# Designing a minibinder for the strand face of an Hsp90 activator homologue

A methionine juts from a β-strand in the middle of this binding site, with a lysine-rich helix to one side and a loop bearing aspartate and phenylalanine nearby. The target is an Activator of Hsp90 ATPase homologue 1/2-like C-terminal domain-containing protein from the Bacteroidota/Chlorobiota group.

Target sequence, possibly a single domain of the protein: MAKKFKYNWKEFTLQAAFRGTPEKLFKMWTEPKLLCKWFLTGAKVELKKGGEYVFMWVNDAMESGKVLEVRKNSLFSFTFAGGKCDVKFRKSGKDCVVTLRQYGILTDESHKVGTHMGCQLGWTFFFANLKSVLESGTDLREFNPKHLKEGTVFY

Starting minibinder, 66 residues: EEEFVIRKRNGRFVYIYSEDGFYILRDEDGDEAVISEKNPELIRLAFRFLQRHGDIKELIEYLRRR

The two are predicted to dock like this:
Amino acid sequence: MAKKFKYNWKEFTLQAAFRGTPEKLFKMWTEPKLLCKWFLTGAKVELKKGGEYVFMWVNDAMESGKVLEVRKNSLFSFTFAGGKCDVKFRKSGKDCVVTLRQYGILTDESHKVGTHMGCQLGWTFFFANLKSVLESGTDLREFNPKHLKEGTVFY
Amino acid sequence: EEEFVIRKRNGRFVYIYSEDGFYILRDEDGDEAVISEKNPELIRLAFRFLQRHGDIKELIEYLRRR
């Protein structure tokens, strides 16, 4: 037994570079209109500690919660999926490096599959879509109601 | 850009107006919500709800329950 793998089911981190300033990317994550260009189709955000948010996706999915912390152009922290998300923005040349950490994830089988794996897949797709929208103007999301109605086309 | 005003019995009102591919909902308490025109079903539901019933907070609660 040379080594032991220990995966942390309580959290995950995603990171990507995007064309733009930290200010631009911070707005893409905090302004309802800009959120709807890549992530949502309905949004409400009170951008202050303790503020309320509502996220609505085209497939009738809904998430709501509280803003936990805001540091302008640097950090957007909010409750999400029973846990928390921290989204950080850092300048890297002409790009902004965005780091999303989702944490406080429960570790029973339902949350491992539904929250940890499910949110990681969803955030990964939307990171790619954000990059596509910012760099090519192409929105990768599915808007055909026939496909969305099938329940297995999530994005 | 168009603006719609829904006046309630208690003298309060909700504004709905379109801008750049979005509908913006705003009430007197400063609550604001945005719906993309790419989700026309949600737009229709929001209009009908607000014309017949309460404010943006009540709309959000209705959406949360369904």

Every structure here is computed rather than measured, so read each effect on binding as a prediction.

In the starting model, Val34 and Ser36 on the binder's fourth strand form backbone hydrogen bonds with target Ala43 and Thr41. The binder's second and third strands meet target Lys33, while its helices cover target Met56, the central methionine, and Met62. Each variant is made from the best design so far, the incumbent, and compared with it.

## The binder's C-terminal end

With Arg64→Lys in place, the binder is predicted to bind about as well as before. Arg64, on the second helix, lies against target Met62 and hydrogen-bonds to target Ser64. Lysine keeps the packing but loses the hydrogen bond, while binder Phe22 picks up contact with target Lys37. That bond therefore seems dispensable here, and the starting design remains the incumbent.

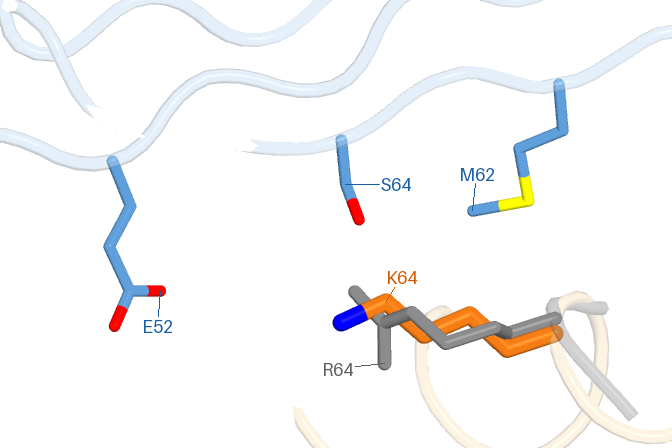
Arg64→Lys is shown with the old side chain gray, the new one orange, and target Glu52, Met62 and Ser64 blue. Each close-up shows one of several predicted models, with close polar atoms joined by dashes; the text goes by what most predictions agree on, which may be fewer bonds.

The predicted effect of Arg66→Glu on affinity is severely detrimental. The binder's terminal arginine only grazes target Asp60, yet with glutamate the binder has no reliable placement. Repulsion is a plausible cause, since binder Glu41 already puts a negative charge close to that aspartate.

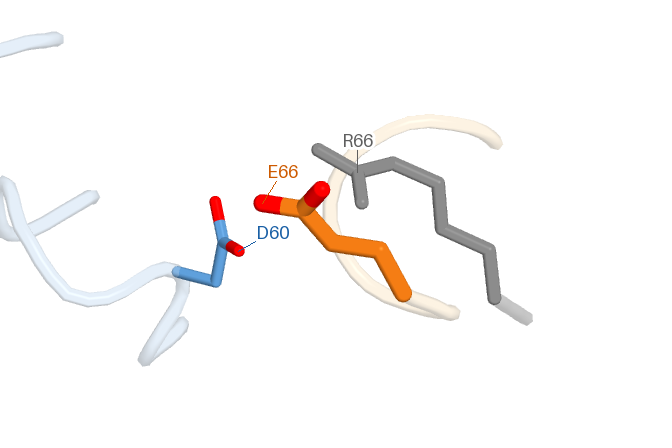
Arg66→Glu is shown near target Asp60, with the variant laid onto the incumbent's pose.

## The target's loop and the ends of the paired strand

Following Lys38→Asn, the binder is expected to bind far more weakly. Lys38, in the loop after the fourth strand, forms a salt bridge with target Asp139 and rests against target Phe143. Asparagine is short and neutral, so it probably serves neither role, and the model settles on no dependable arrangement.

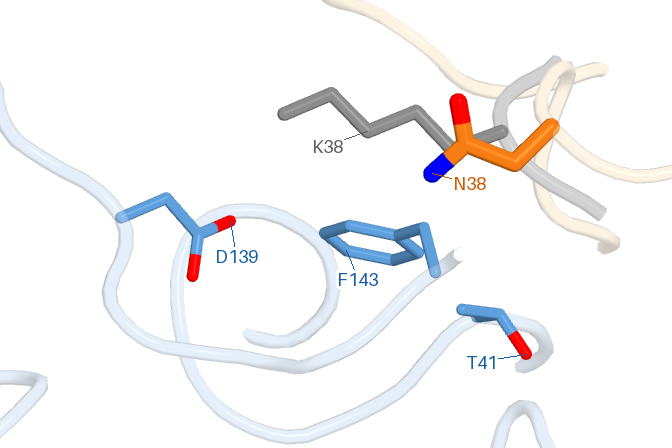
Lys38→Asn is overlaid on the incumbent's pose beside target Thr41, Asp139 and Phe143.

For the Lys38→Gln variant, modelled binding is worse. Glutamine is long enough to keep touching target Phe143, but it has no charge to offer Asp139. This suggests that packing alone cannot replace the salt bridge.

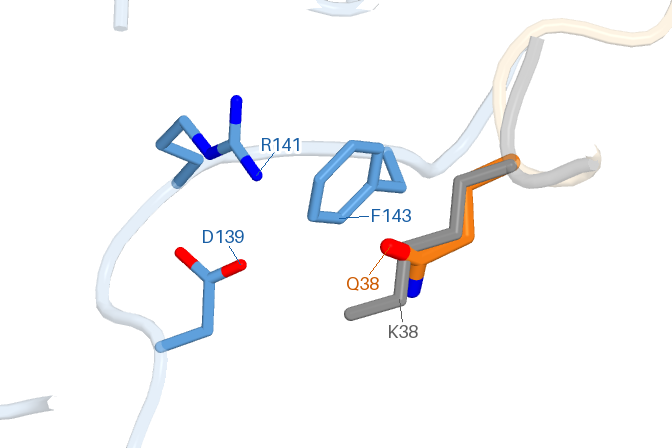
Lys38→Gln is shown with target Asp139, Arg141 and Phe143.

With Asp31→Glu and Lys38→Val together, the binder is predicted to bind less well. Asp31, on the fourth strand, forms a salt bridge with target Lys44 in the incumbent. The variant sits differently on the target, and neither new residue holds a stable contact. Salt bridges disappear at both ends of the strand, but the loss cannot be assigned to either change alone.

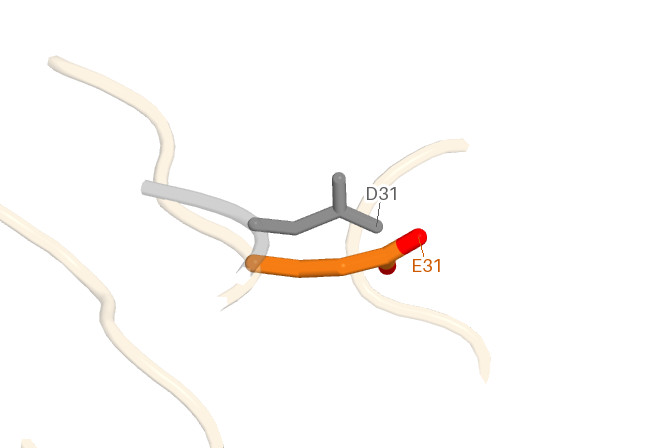
Asp31→Glu is shown with the old binder laid onto the new pose and no target residue close enough to draw.

## The methionine patch

The expected effect of Leu63→Phe on affinity is strongly detrimental. Leu63, on the binder's second helix, nestles against target Met56, whereas the variant cannot be placed with confidence. Both side chains are hydrophobic, so the likely problem is shape: a broad, rigid ring may not fit where leucine does.

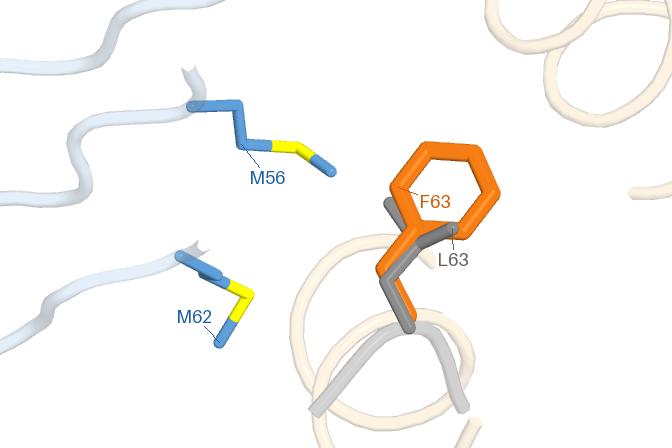
Leu63→Phe is shown beside target Met56 and Met62.

Following Asp31→Arg and Arg64→Trp, predicted binding is much weaker. No trustworthy pose emerges, so only the old contacts offer clues. Arginine at binder position 31 would face the like charge of target Lys44, and tryptophan would put a bulky ring by target Met62 and Ser64. Either change, or both, could be responsible.

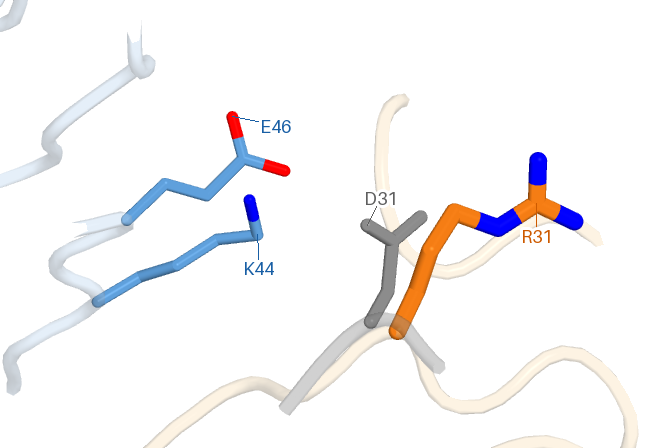
Asp31→Arg is overlaid on the incumbent's pose near target Lys44 and Glu46.

For the variant combining Leu63→Val and Arg64→Trp, computed binding is far worse. The original residues cover target Met56 and Met62, and without them the binder's position is uncertain. Valine has less reach than leucine and suits a helix less well, while tryptophan may crowd the patch. Tryptophan appears in both this variant and the previous one, but neither isolates its effect.

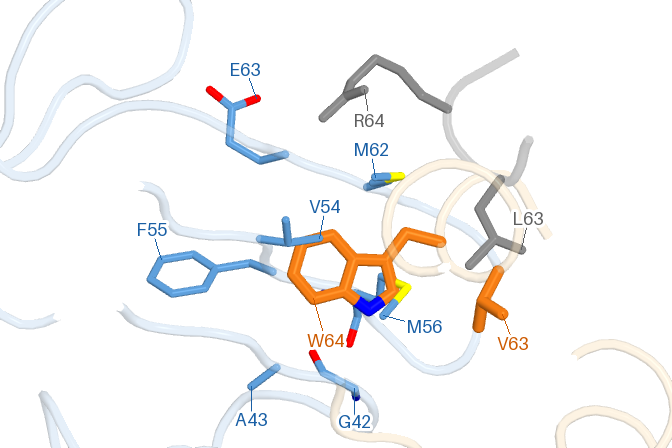
Leu63→Val and Arg64→Trp are overlaid on the incumbent's pose near target residues including Val54, Met56 and Met62.

## The binder's sheet and adjoining loop

With Glu19→Arg and Ile35→Val in place, the binder is expected to bind much as before. Glu19, on the second strand, forms a salt bridge with target Lys33, and Ile35, on the fourth, just brushes target Thr41 and Gly42. Neither replacement keeps a lasting contact. Because the binder also adopts a different pose, the tie says little about that salt bridge's value, and the incumbent stays.

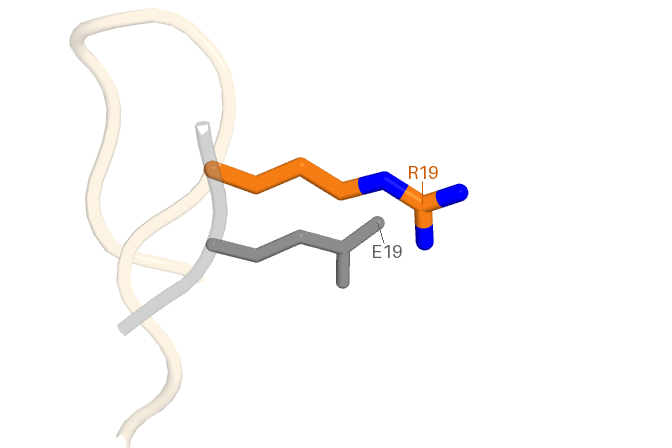
Glu19→Arg is shown with the old binder laid onto the new pose and no target residue near enough to draw.

The modelled effect of Lys38→Ile on affinity is detrimental. Lysine's contacts with target Asp139 and Phe143 give way to a poorly defined complex. Isoleucine could in principle pack against an aromatic ring, but like the other neutral replacements it cannot pair with aspartate, which again points to charge.

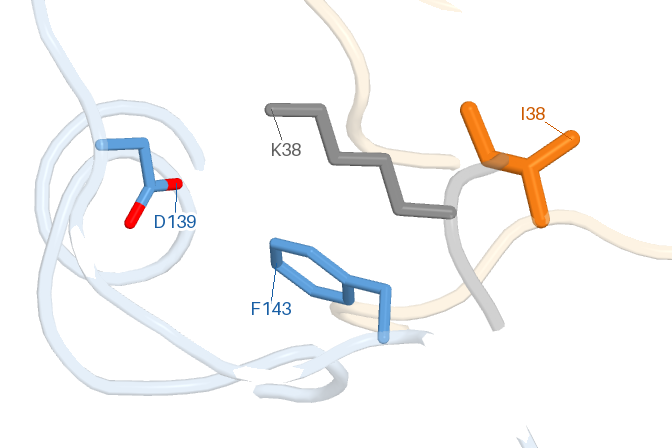
Lys38→Ile is overlaid on the incumbent's pose beside target Asp139 and Phe143.

Following Phe4→Met, the binder is predicted to bind more strongly. Neither side chain at this position on the first strand touches the target consistently, so the contacts do not explain the gain. The variant becomes the incumbent, and Met4 is carried forward.

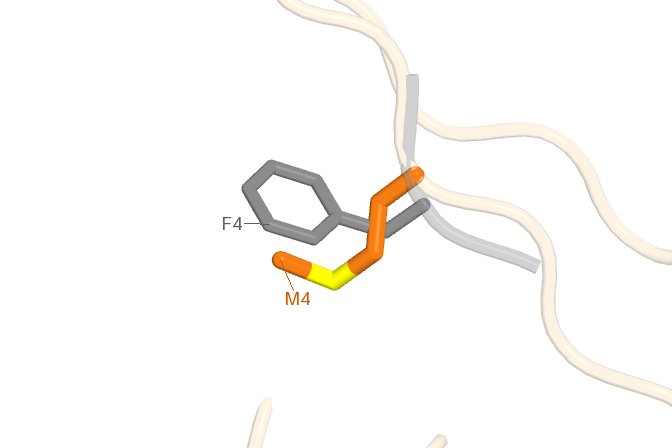
Phe4→Met is shown with no target residue close enough to draw.

## The paired strand and its flanks

For the variant with Ala33→Leu and Val34→Thr, predicted binding is better. On the fourth strand, Ala33 scarcely reaches target Ala43 and Lys44, whereas leucine packs against target Ala43 and Met56. Threonine, similar to valine in shape, retains the contacts with target Pro32 and Lys33 and the backbone hydrogen bond to Ala43. Binder Ile60 loses touch with target Lys44. Added hydrophobic packing is a plausible explanation, although neither change is tested alone. Both enter the incumbent.

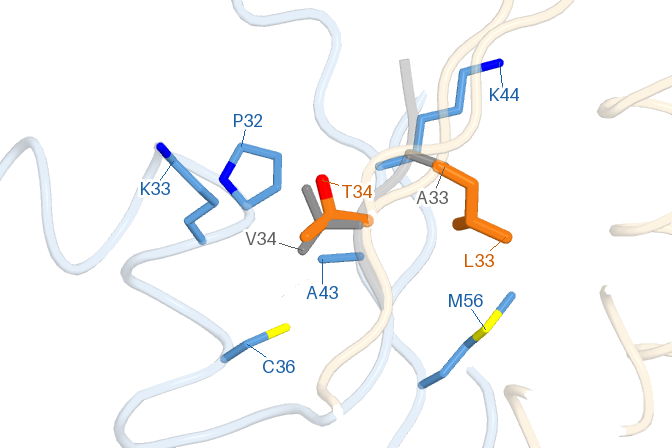
Ala33→Leu and Val34→Thr are shown with target Pro32, Lys33, Cys36, Ala43, Lys44 and Met56.

With Asp31→Glu and Leu33→Phe in place, modelled binding is about the same. Glutamate preserves the salt bridge to target Lys44 and remains near the like charge of target Glu46. Phenylalanine gives up target Met56 and lies across Gly42, Ala43, Lys44 and Val54, perhaps an even trade. Neither change is kept.

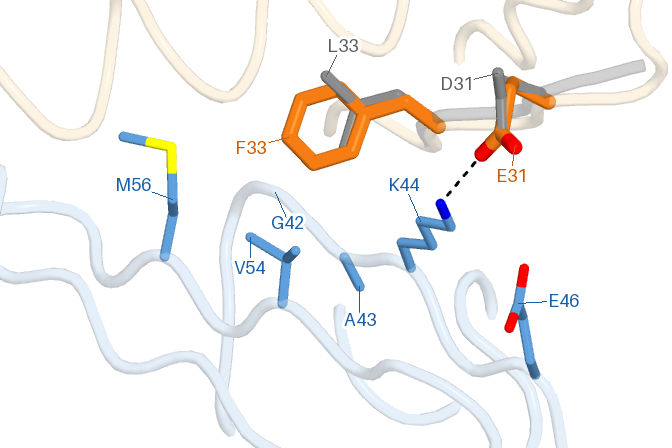
Asp31→Glu and Leu33→Phe are shown with target Gly42, Ala43, Lys44, Glu46, Val54 and Met56.

Little effect on affinity is expected from Lys38→Arg. Arginine maintains both the salt bridge to target Asp139 and the packing on Phe143. Lysine's close approach to positively charged target Arg141 is no longer seen, though without evident benefit. Set beside the neutral replacements, this supports a need for a long, positive side chain. The incumbent keeps lysine.

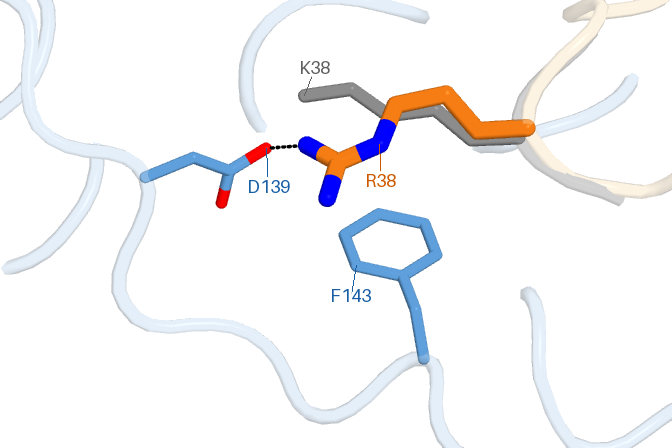
Lys38→Arg is shown beside target Asp139 and Phe143.

## Against the target's helix

Following Thr34→His, the binder is predicted to bind more weakly. Histidine still meets target Pro32 and Lys33, and the backbone hydrogen bond to Ala43 survives, but binder Phe22 loses contact with target Lys37. The ring may fit less comfortably than compact threonine or valine, though the contacts leave the cause unclear. Threonine stays.

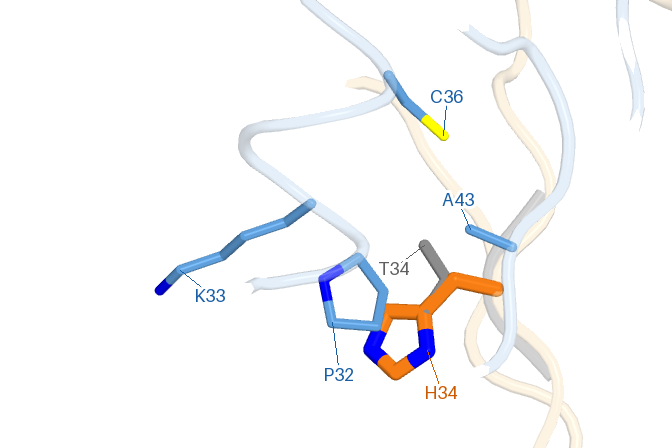
Thr34→His is shown with target Pro32, Lys33, Cys36 and Ala43.

For the Phe22→Val variant, computed binding is better. Phe22, on the third strand, spreads over target Lys33, Cys36 and Lys37, while valine touches only Lys33. Elsewhere, binder Asp20 gains a salt bridge to target Lys33, binder Ser36 meets target Cys36, and binder Leu63 reaches target Met62. Binder Leu33 and Thr34 stop packing against target Ala43 and Lys33, respectively. The smaller side chain may let the whole binder settle more favorably, and the change is kept.

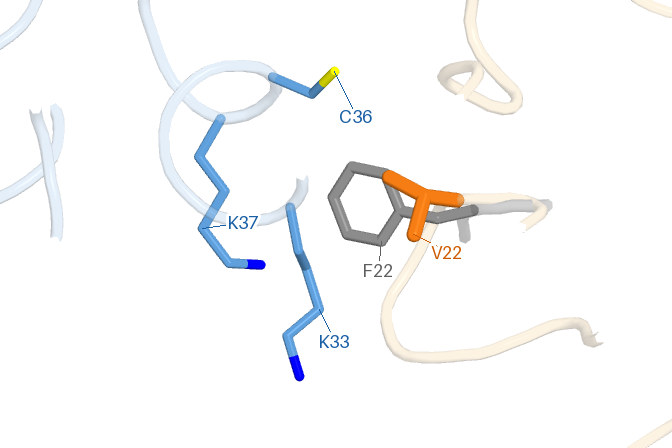
Phe22→Val is shown beside target Lys33, Cys36 and Lys37.

## The whole interface

The best design overall carries Phe4→Met, Phe22→Val, Ala33→Leu and Val34→Thr. It is predicted to bind far better than the starting design, and its interface is modelled with confidence.

Final sequence: EEEMVIRKRNGRFVYIYSEDGVYILRDEDGDELTISEKNPELIRLAFRFLQRHGDIKELIEYLRRR

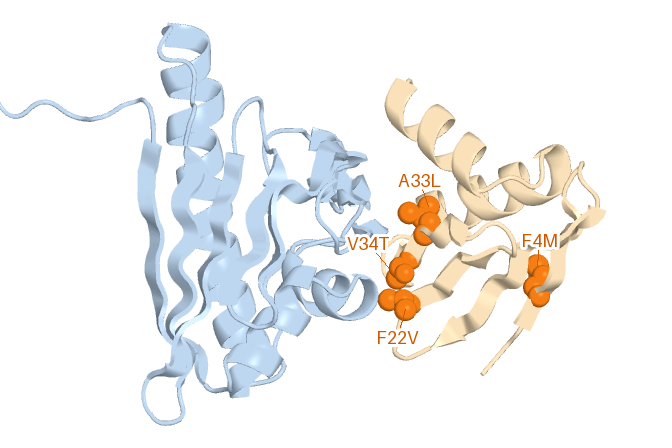
The final complex is shown with the target pale blue, the binder pale orange, and side chains that differ from the start as orange spheres.

The predictions favor a binder whose backbone at positions 34 and 36 pairs with target Ala43 and Thr41. Toward the target's helix, they favor compact side chains, valine at 22 and threonine at 34, over larger rings. Binder Glu19 and Asp20 supply negative charge to target Lys33, although their separate value is untested.

Over the methionine patch, the favored design places Leu33, Leu42 and Leu63 against target Met56. Position 64 accepts arginine or lysine beside target Met62, and the final arginine also bridges to target Glu52. Position 38 calls for lysine or arginine to engage target Asp139 and Phe143 together.

The same predictions argue against neutral residues at binder position 38, phenylalanine at 63 and glutamate at 66. Arginine at 31, valine at 63 and tryptophan at 64 also deserve caution, though the evidence against them comes only from combined changes.